The target was a MOFRL family protein: MIASNMDVLTDLANYAKSLGMESLILTSRMDGEAREVGRYLASIALEARFRGVPIRRGLILSGGEPTVTVVGNGRGGRTTEMCMGFALSVRGVDGVSMISMATDGIDGNMDAAGCVTDGHLIDEAIKLGIDPVNELRNNNTAFVFERTNTIIRTGWTGSNLNIVTAIYVSGY

The starting binder was a nanobody, numbered sequentially along its chain: QVQLQESGGGLVQAGGSLRLSCAASGSTGRFLIMTWYRQAPGKQREWVATMYLPFLAQYASSVEGRFTLSRDNAKNTVYLQMNSLKPEDTAVYYCNLTYGGAQYWGQGTQVTVSS

Structure prediction before any mutation:
């Protein structure tokens, strides 16, 4: 199937168009620590949410090969660390959400392809007795998304270990 | 408390179409994941389709190309358009919503496809 990360992003943009949704592709070359990339993507989501830039409503698409520095014994990967960085940064904010998925259908040492998150994930985890920051410290982010039932178990199939993300902004 | 209500089932001839609805009440529209399952008599519950957010849909191979998910955020409703129906699509169809770490199920709607 998939020849490149940009091909996947283009397919997602075309799909969004078929649903009548505005979208844009930021980059296919995301790089750096996944949790920090997620934090930065949250800043983009917040600008769209509160200022309507770069879009007022719709999808902001990106992809690449972020990394995880593993220092703990938990279960997780690039997608769930990215989702955690995003979730911490948009905590309490309505109208923004993100999907992060591995294009080969499996991310890290997880039995899952990715995650979905929004501005309420952190507080929902806390209500379940989870310390999300501590789980992040232990590279145990899959646990958080499994317990909140926001893990994605089926993803795109392909030969690459690329990550794709979609930020959804429902409008100001 | 979230409550789900499926509707749109019925009796239809093979080759026909139905549109199922899953309406959610008691929430403000924070549905991140909504899934359709079906269960035929004497069989295990089978995954049919999942919608992540209002845009990404995935389908079981048995229904891909014939079934289409869509979502109306204003009405907190997800639709399953079922085209080119076959007798083997006969089942009770259930919607499932994940919210706040909990899963919620509707009571189901019967779809019967006659040959």

All structures and binding outcomes described here were computed, and none rests on experimental measurement.

## Variant 1: Phe55 to Pro

Computationally, the binder carrying Phe55 to Pro in CDR2 bound more favorably than the starting design. Phenylalanine had contacted target Met21, Leu59, Ile99 and Ala166. Proline lay against Leu19, Met21 and Tyr168, preserving a backbone hydrogen bond to Tyr15. The binder shifted, its Ile33 gaining a backbone hydrogen bond to target Asn149 while its Gln58 left target Thr154. The compact, rigid ring may have seated the loop better on this hydrophobic surface. This variant became the baseline.

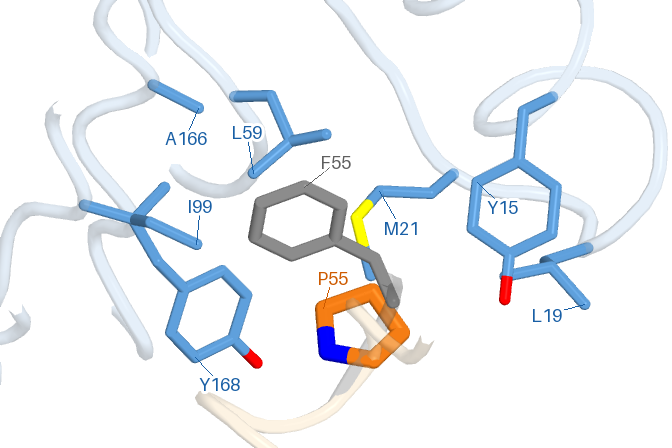
Binder Phe55 (gray) to Pro (orange), with target residues including Tyr15, Leu19, Met21 and Tyr168 in blue. Each close-up shows one of several predicted models, with close polar atoms joined by dashes; the text counts only contacts that most of the models share.

## Variant 2: Tyr59 to Gln and Gly100 to Gln

The variant combining Tyr59 to Gln in CDR2 with Gly100 to Gln in CDR3 was predicted to bind far worse. Position 59 made no consistent contact in either form. Gly100 had shared a backbone hydrogen bond with target Arg147, whereas glutamine only grazed Glu124 and Leu128. That bond may have required glycine's flexibility, although neither mutation was tested alone. Both were discarded.

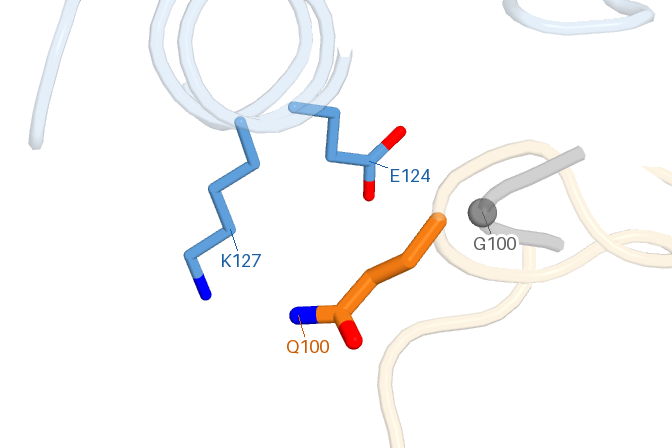
Binder Gly100 to Gln with target Glu124 and Lys127, the earlier binder superimposed on the new pose.

## Variant 3: Gly101 to Tyr

Against the baseline, Gly101 to Tyr in CDR3 was predicted to give a much poorer binder. Glycine had only brushed target Arg147. Tyrosine contacted His120, Leu121, Glu124 and Thr150 and hydrogen-bonded to Asp118 and the Leu121 backbone. However, the binder moved, and its Ile33 lost target Asn149 and Thr150. Accommodating the ring apparently cost more than it returned, and the baseline stood.

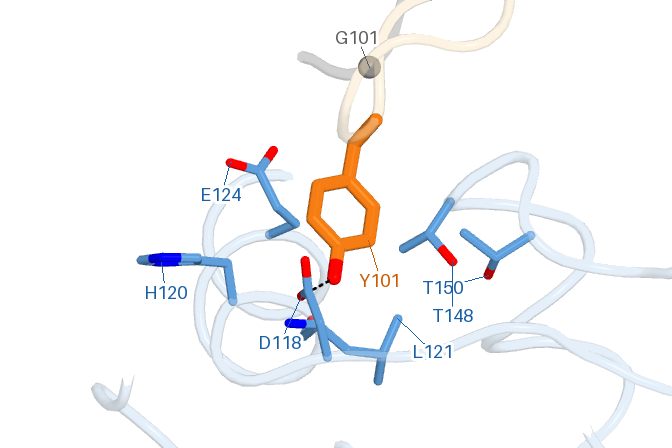
Binder Gly101 to Tyr with target Asp118, His120 and Leu121, the earlier binder superimposed on the new pose.

## Variant 4: Ile33 to Met and Ala57 to Pro

If tested, Ile33 to Met in CDR1 with Ala57 to Pro in CDR2 would be expected to come out ahead of the baseline. Isoleucine had engaged target Val116, Asn149 and Thr150, of which methionine kept only Thr150. Proline met target Tyr15, where alanine had lacked a stable partner. The pose shifted, and binder Arg30 gained a salt bridge to target Glu124. Proline may have stiffened the loop against the aromatic ring, but credit could not be divided. Both mutations entered the baseline.

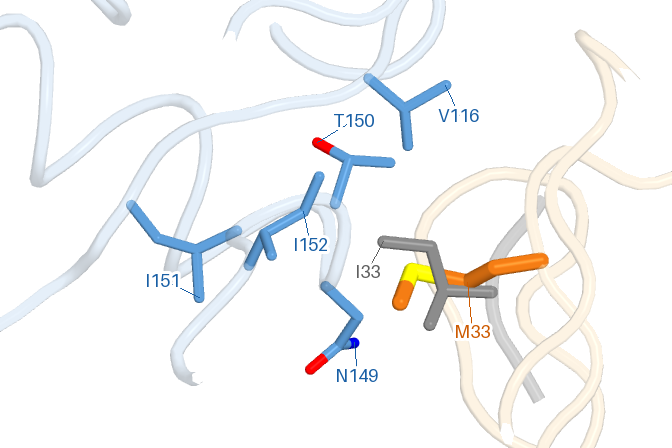
Binder Ile33 to Met with target Val116, Asn149 and Thr150.

## Variant 5: Thr28 to Ser and Gly101 to Tyr

Computationally, the binder carrying Thr28 to Ser in CDR1 and Gly101 to Tyr bound more favorably than the baseline. Neither residue at position 28 engaged the target consistently. Tyr101 kept glycine's backbone hydrogen bond to target Asn149, added bonds to Asp118 and the Leu121 backbone, and lodged among His120, Leu121, Glu124, Thr148 and Thr150. Unlike in variant 3, the binder stayed in place, suggesting that the intervening mutations had positioned it to accept the ring. A contribution from Ser28 could not be excluded, and both mutations were carried forward.

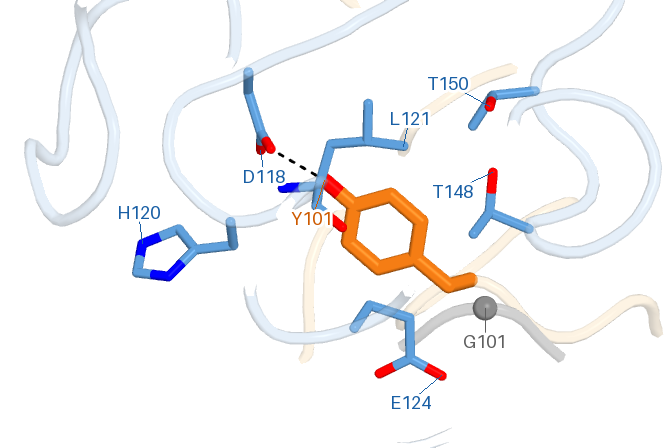
Binder Gly101 to Tyr with target Asp118, His120, Leu121, Glu124, Thr148 and Thr150.

## Variant 6: Leu56 to Ser and Tyr59 to Glu

The CDR2 variant with Leu56 to Ser and Tyr59 to Glu was predicted to bind far worse and was dropped. Leu56 had rested against target Leu12, Tyr15 and Leu59, while binder Tyr59 had no lasting contact. The variant could not be placed reliably, so its contacts were unknown. A small polar serine would plausibly cover that hydrophobic patch poorly, though the added charge may also have mattered.

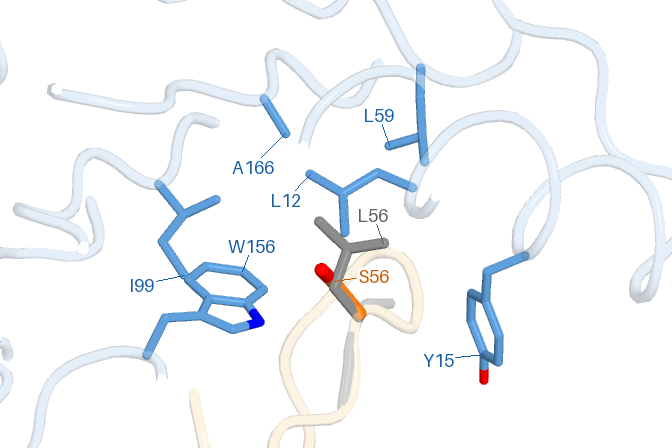
Binder Leu56 to Ser, superimposed on the baseline pose, with target Leu12, Tyr15 and Leu59.

## Variant 7: Arg30 to Asn and Pro57 to Lys

Against the baseline, Arg30 to Asn in CDR1 with Pro57 to Lys was predicted to leave a much poorer binder. Arginine had formed salt bridges with target Asp94 and Asp118 and a hydrogen bond to His120, and proline had touched Tyr15. No dependable pose emerged. Asparagine lacks arginine's charge and reach, and lysine lacks proline's rigidity, so either could have been responsible. Neither was kept.

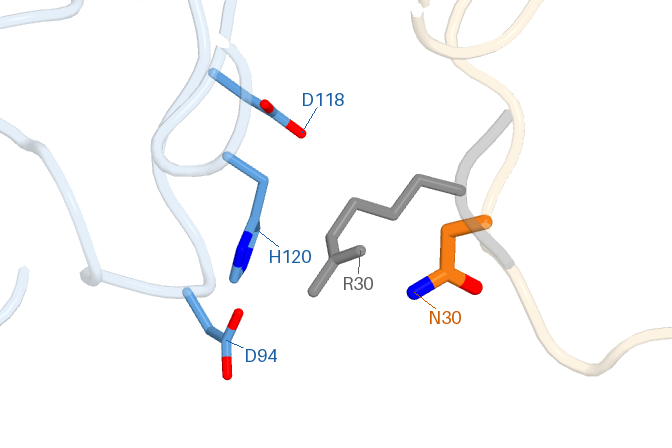
Binder Arg30 to Asn, superimposed on the baseline pose, with target Asp94, Asp118 and His120.

## Variant 8: Pro57 to Val and Gln58 to Leu

Pro57 to Val with Gln58 to Leu, both in CDR2, was expected to fall far behind the baseline and was rejected. Alongside proline's contact with target Tyr15, glutamine had touched Met101 and hydrogen-bonded to the backbones of Thr154 and Gly155. The new binding geometry was uncertain. Leucine's side chain cannot form those bonds, which may have compounded any loosening of the loop by valine.

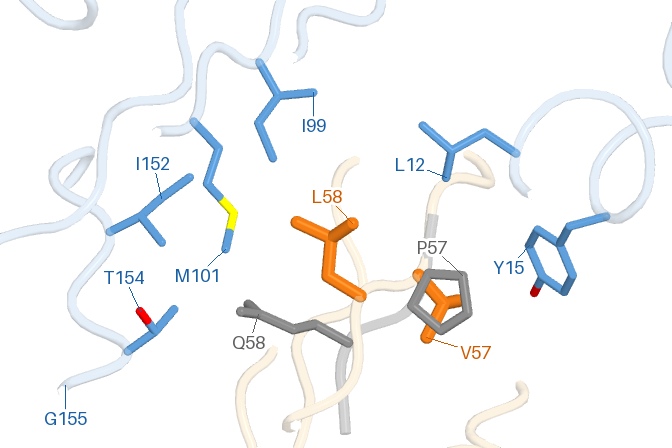
Binder Pro57 to Val and Gln58 to Leu with target Tyr15, Met101, Thr154 and Gly155.

## Variant 9: Leu53 to Gln and Pro54 to Ile

Computationally, the binder carrying Leu53 to Gln and Pro54 to Ile in CDR2 bound less favorably. Leucine had leaned on target Ser97, whereas glutamine merely skimmed Ser97, Asp118 and Tyr168. Isoleucine retained proline's contacts with Ser97, Met98, Ile99 and Tyr168 and added Ala166, but binder Met33 lost target Val116. Looser packing or an altered loop shape may have outweighed the addition. The baseline was retained.

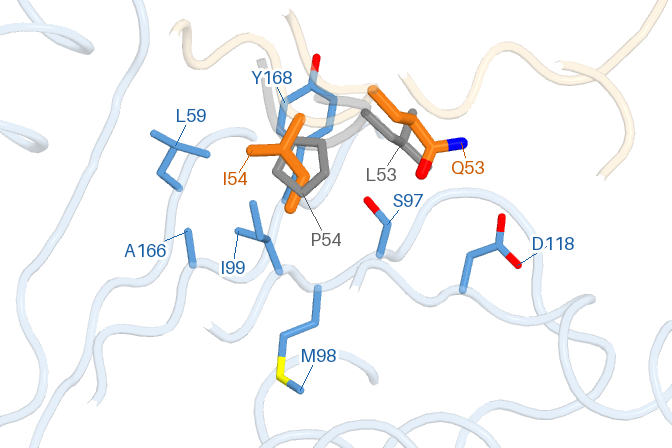
Binder Leu53 to Gln and Pro54 to Ile with target Ser97, Met98, Ile99 and Tyr168.

## Variant 10: Pro55 to Gly and Thr98 to Ser

The variant pairing Pro55 to Gly with the CDR3 mutation Thr98 to Ser was predicted to bind far worse and was set aside. Proline had contacted target Met21 and Tyr168, and threonine had rested on Asn149 while hydrogen-bonding to its backbone. The complex could not be modelled with confidence. Both mutations remove nonpolar surface and add flexibility, a possible shared cause.

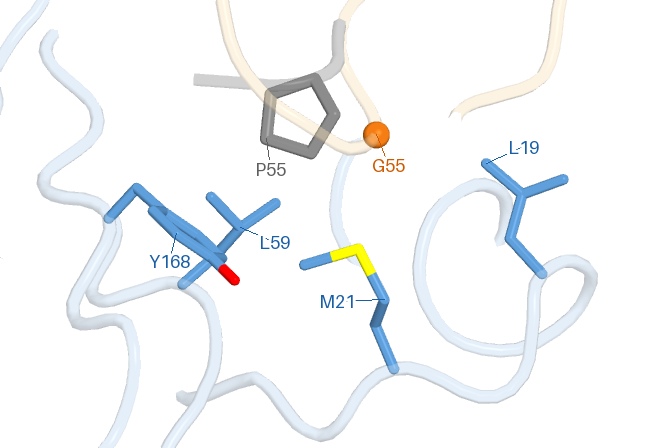
Binder Pro55 to Gly with target Leu19, Met21, Leu59 and Tyr168.

## Variant 11: Leu56 to Phe and Thr98 to Leu

Against the baseline, Leu56 to Phe with Thr98 to Leu was predicted to give a poorer binder. Phenylalanine kept target Leu12 but exchanged Tyr15 and Leu59 for Ile99 and Met101. Leu98 still touched target Asn149, without threonine's hydrogen bond, and binder Tyr101 and Gln103 lost their links to that residue. The weakened polar network was a plausible cause, though not separable from the repacking at position 56. Neither mutation was adopted.

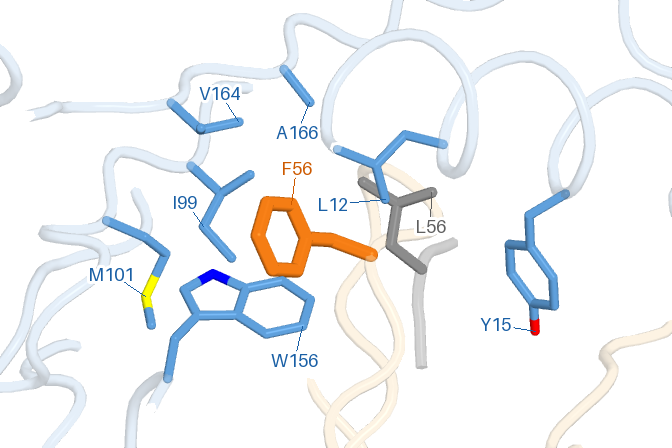
Binder Leu56 to Phe with target Leu12, Tyr15, Ile99 and Met101.

## Variant 12: Pro55 to Phe and Tyr101 to Gly

If tested, Pro55 to Phe with Tyr101 to Gly, restoring two starting residues, would be expected to trail the baseline. Phenylalanine kept target Met21 and Tyr168, adding Leu19, Leu59 and a backbone hydrogen bond to Tyr15, but binder Leu53 and Pro54 left target Ser97. Of tyrosine's interactions, glycine preserved only the backbone bond to Asn149. The losses apparently exceeded the gains, and the baseline remained.

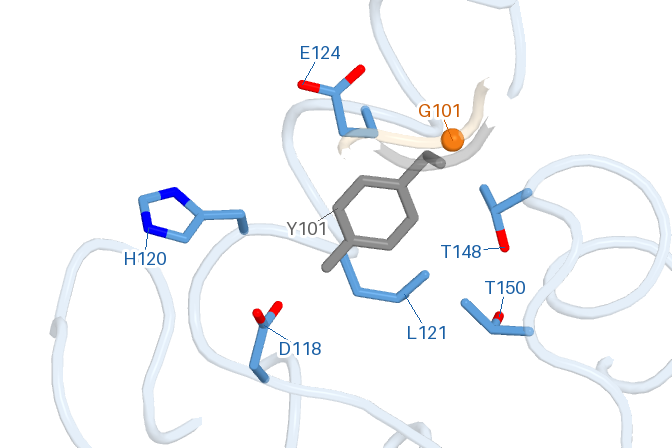
Binder Tyr101 to Gly with target Asp118, His120, Leu121 and Glu124.

## Variant 13: Pro54 to Leu and Pro57 to Tyr

Computationally, the binder carrying Pro54 to Leu and Pro57 to Tyr bound far less favorably and was discarded. Leucine kept target Ile99 and Tyr168 and gained Ala166 but lost Ser97 and Met98. Tyrosine, like proline, contacted Tyr15. Binder Met33 and Leu56 lost target Val116 and Leu59, respectively. These modest changes did not fully explain so large a decline, which might have reflected lost loop rigidity.

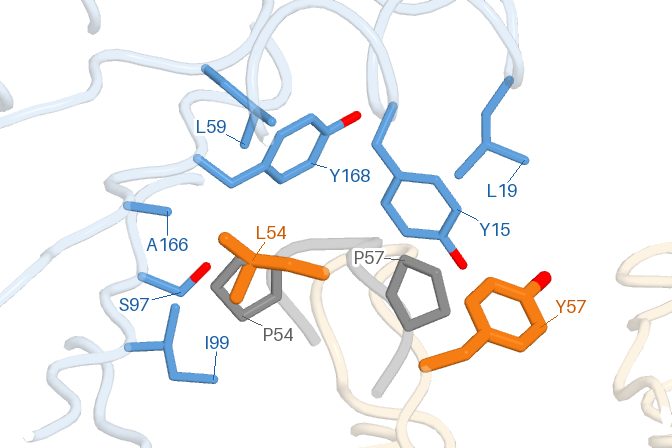
Binder Pro54 to Leu and Pro57 to Tyr with target Tyr15, Ser97, Ile99 and Tyr168.

## Variant 14: Tyr101 to Asn

The Tyr101 to Asn variant was predicted to bind far worse. Asparagine kept the backbone hydrogen bond to target Asn149 and reached Leu128, but gave up tyrosine's other contacts, including the bonds to Asp118 and Leu121. Binder Thr98 also lost its hydrogen bond to target Asn149. In this pose, a short polar side chain seemed unable to replace a hydroxyl-bearing ring, and Tyr101 stayed.

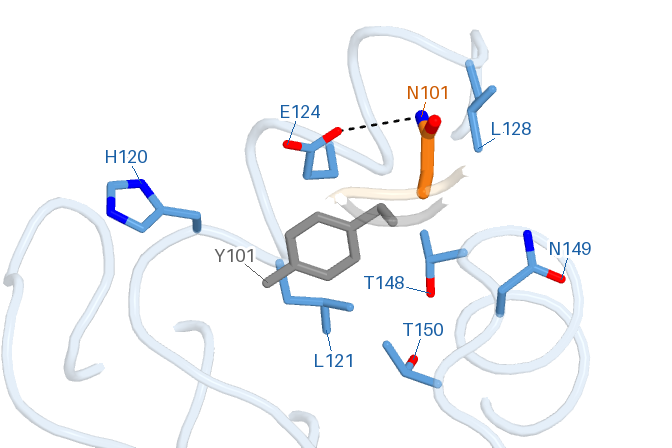
Binder Tyr101 to Asn with target His120, Leu121, Leu128 and Asn149.

## Variant 15: Arg30 to Leu

Against the baseline, Arg30 to Leu was predicted to leave a much poorer binder and was not adopted. No reliable placement was found. Leucine can reproduce neither arginine's salt bridges to target Asp94 and Asp118 nor its hydrogen bond to His120, so this single mutation suggested that the acidic patch needed a positively charged partner.

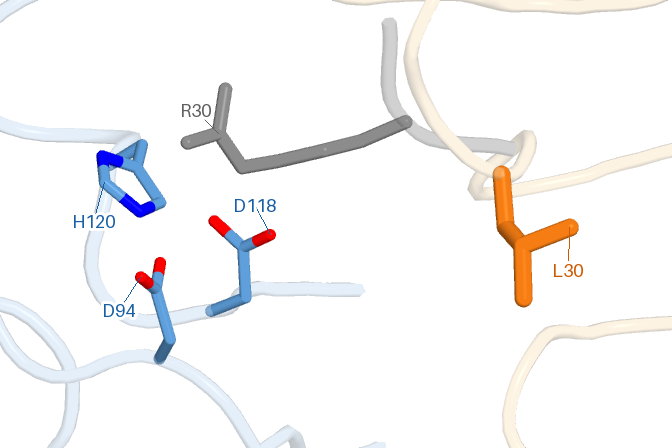
Binder Arg30 to Leu, superimposed on the baseline pose, with target Asp94, Asp118 and His120.

## The resulting design and the target's preferences

The best design was variant 5, predicted to bind far better than the starting nanobody. It combined Thr28 to Ser, Ile33 to Met, Phe55 to Pro, Ala57 to Pro and Gly101 to Tyr.

Its sequence was: QVQLQESGGGLVQAGGSLRLSCAASGSSGRFLMMTWYRQAPGKQREWVATMYLPPLPQYASSVEGRFTLSRDNAKNTVYLQMNSLKPEDTAVYYCNLTYGYAQYWGQGTQVTVSS

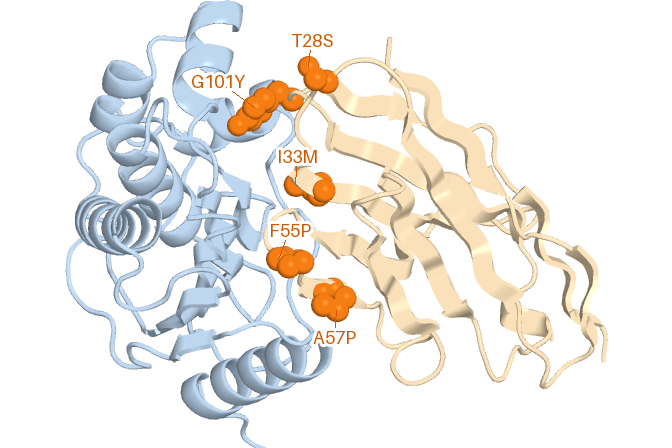
The final complex, with the target pale blue, the binder pale orange and side chains differing from the start as orange spheres.

The predictions favored a binder that matched both acidic and hydrophobic surfaces. Single mutations gave the clearest support to arginine at binder position 30, facing target Asp94 and Asp118; proline at 55, against target Met21 and Tyr168; and tyrosine at 101, beside target Asp118, His120 and Leu121. Tyrosine was favored only where it fitted without displacing the binder.

Paired mutations pointed more tentatively to prolines at binder positions 54 and 57, leucine at 56 for the hydrophobic patch, and glutamine at 58 and threonine at 98 to hydrogen-bond with the target backbone. The individual value of Ser28 and Met33 remained unresolved. The predictions argued against removing the charge at 30, shrinking a well-seated Tyr101, loosening the proline-rich CDR2, or trading hydrogen-bonding side chains for nonpolar ones.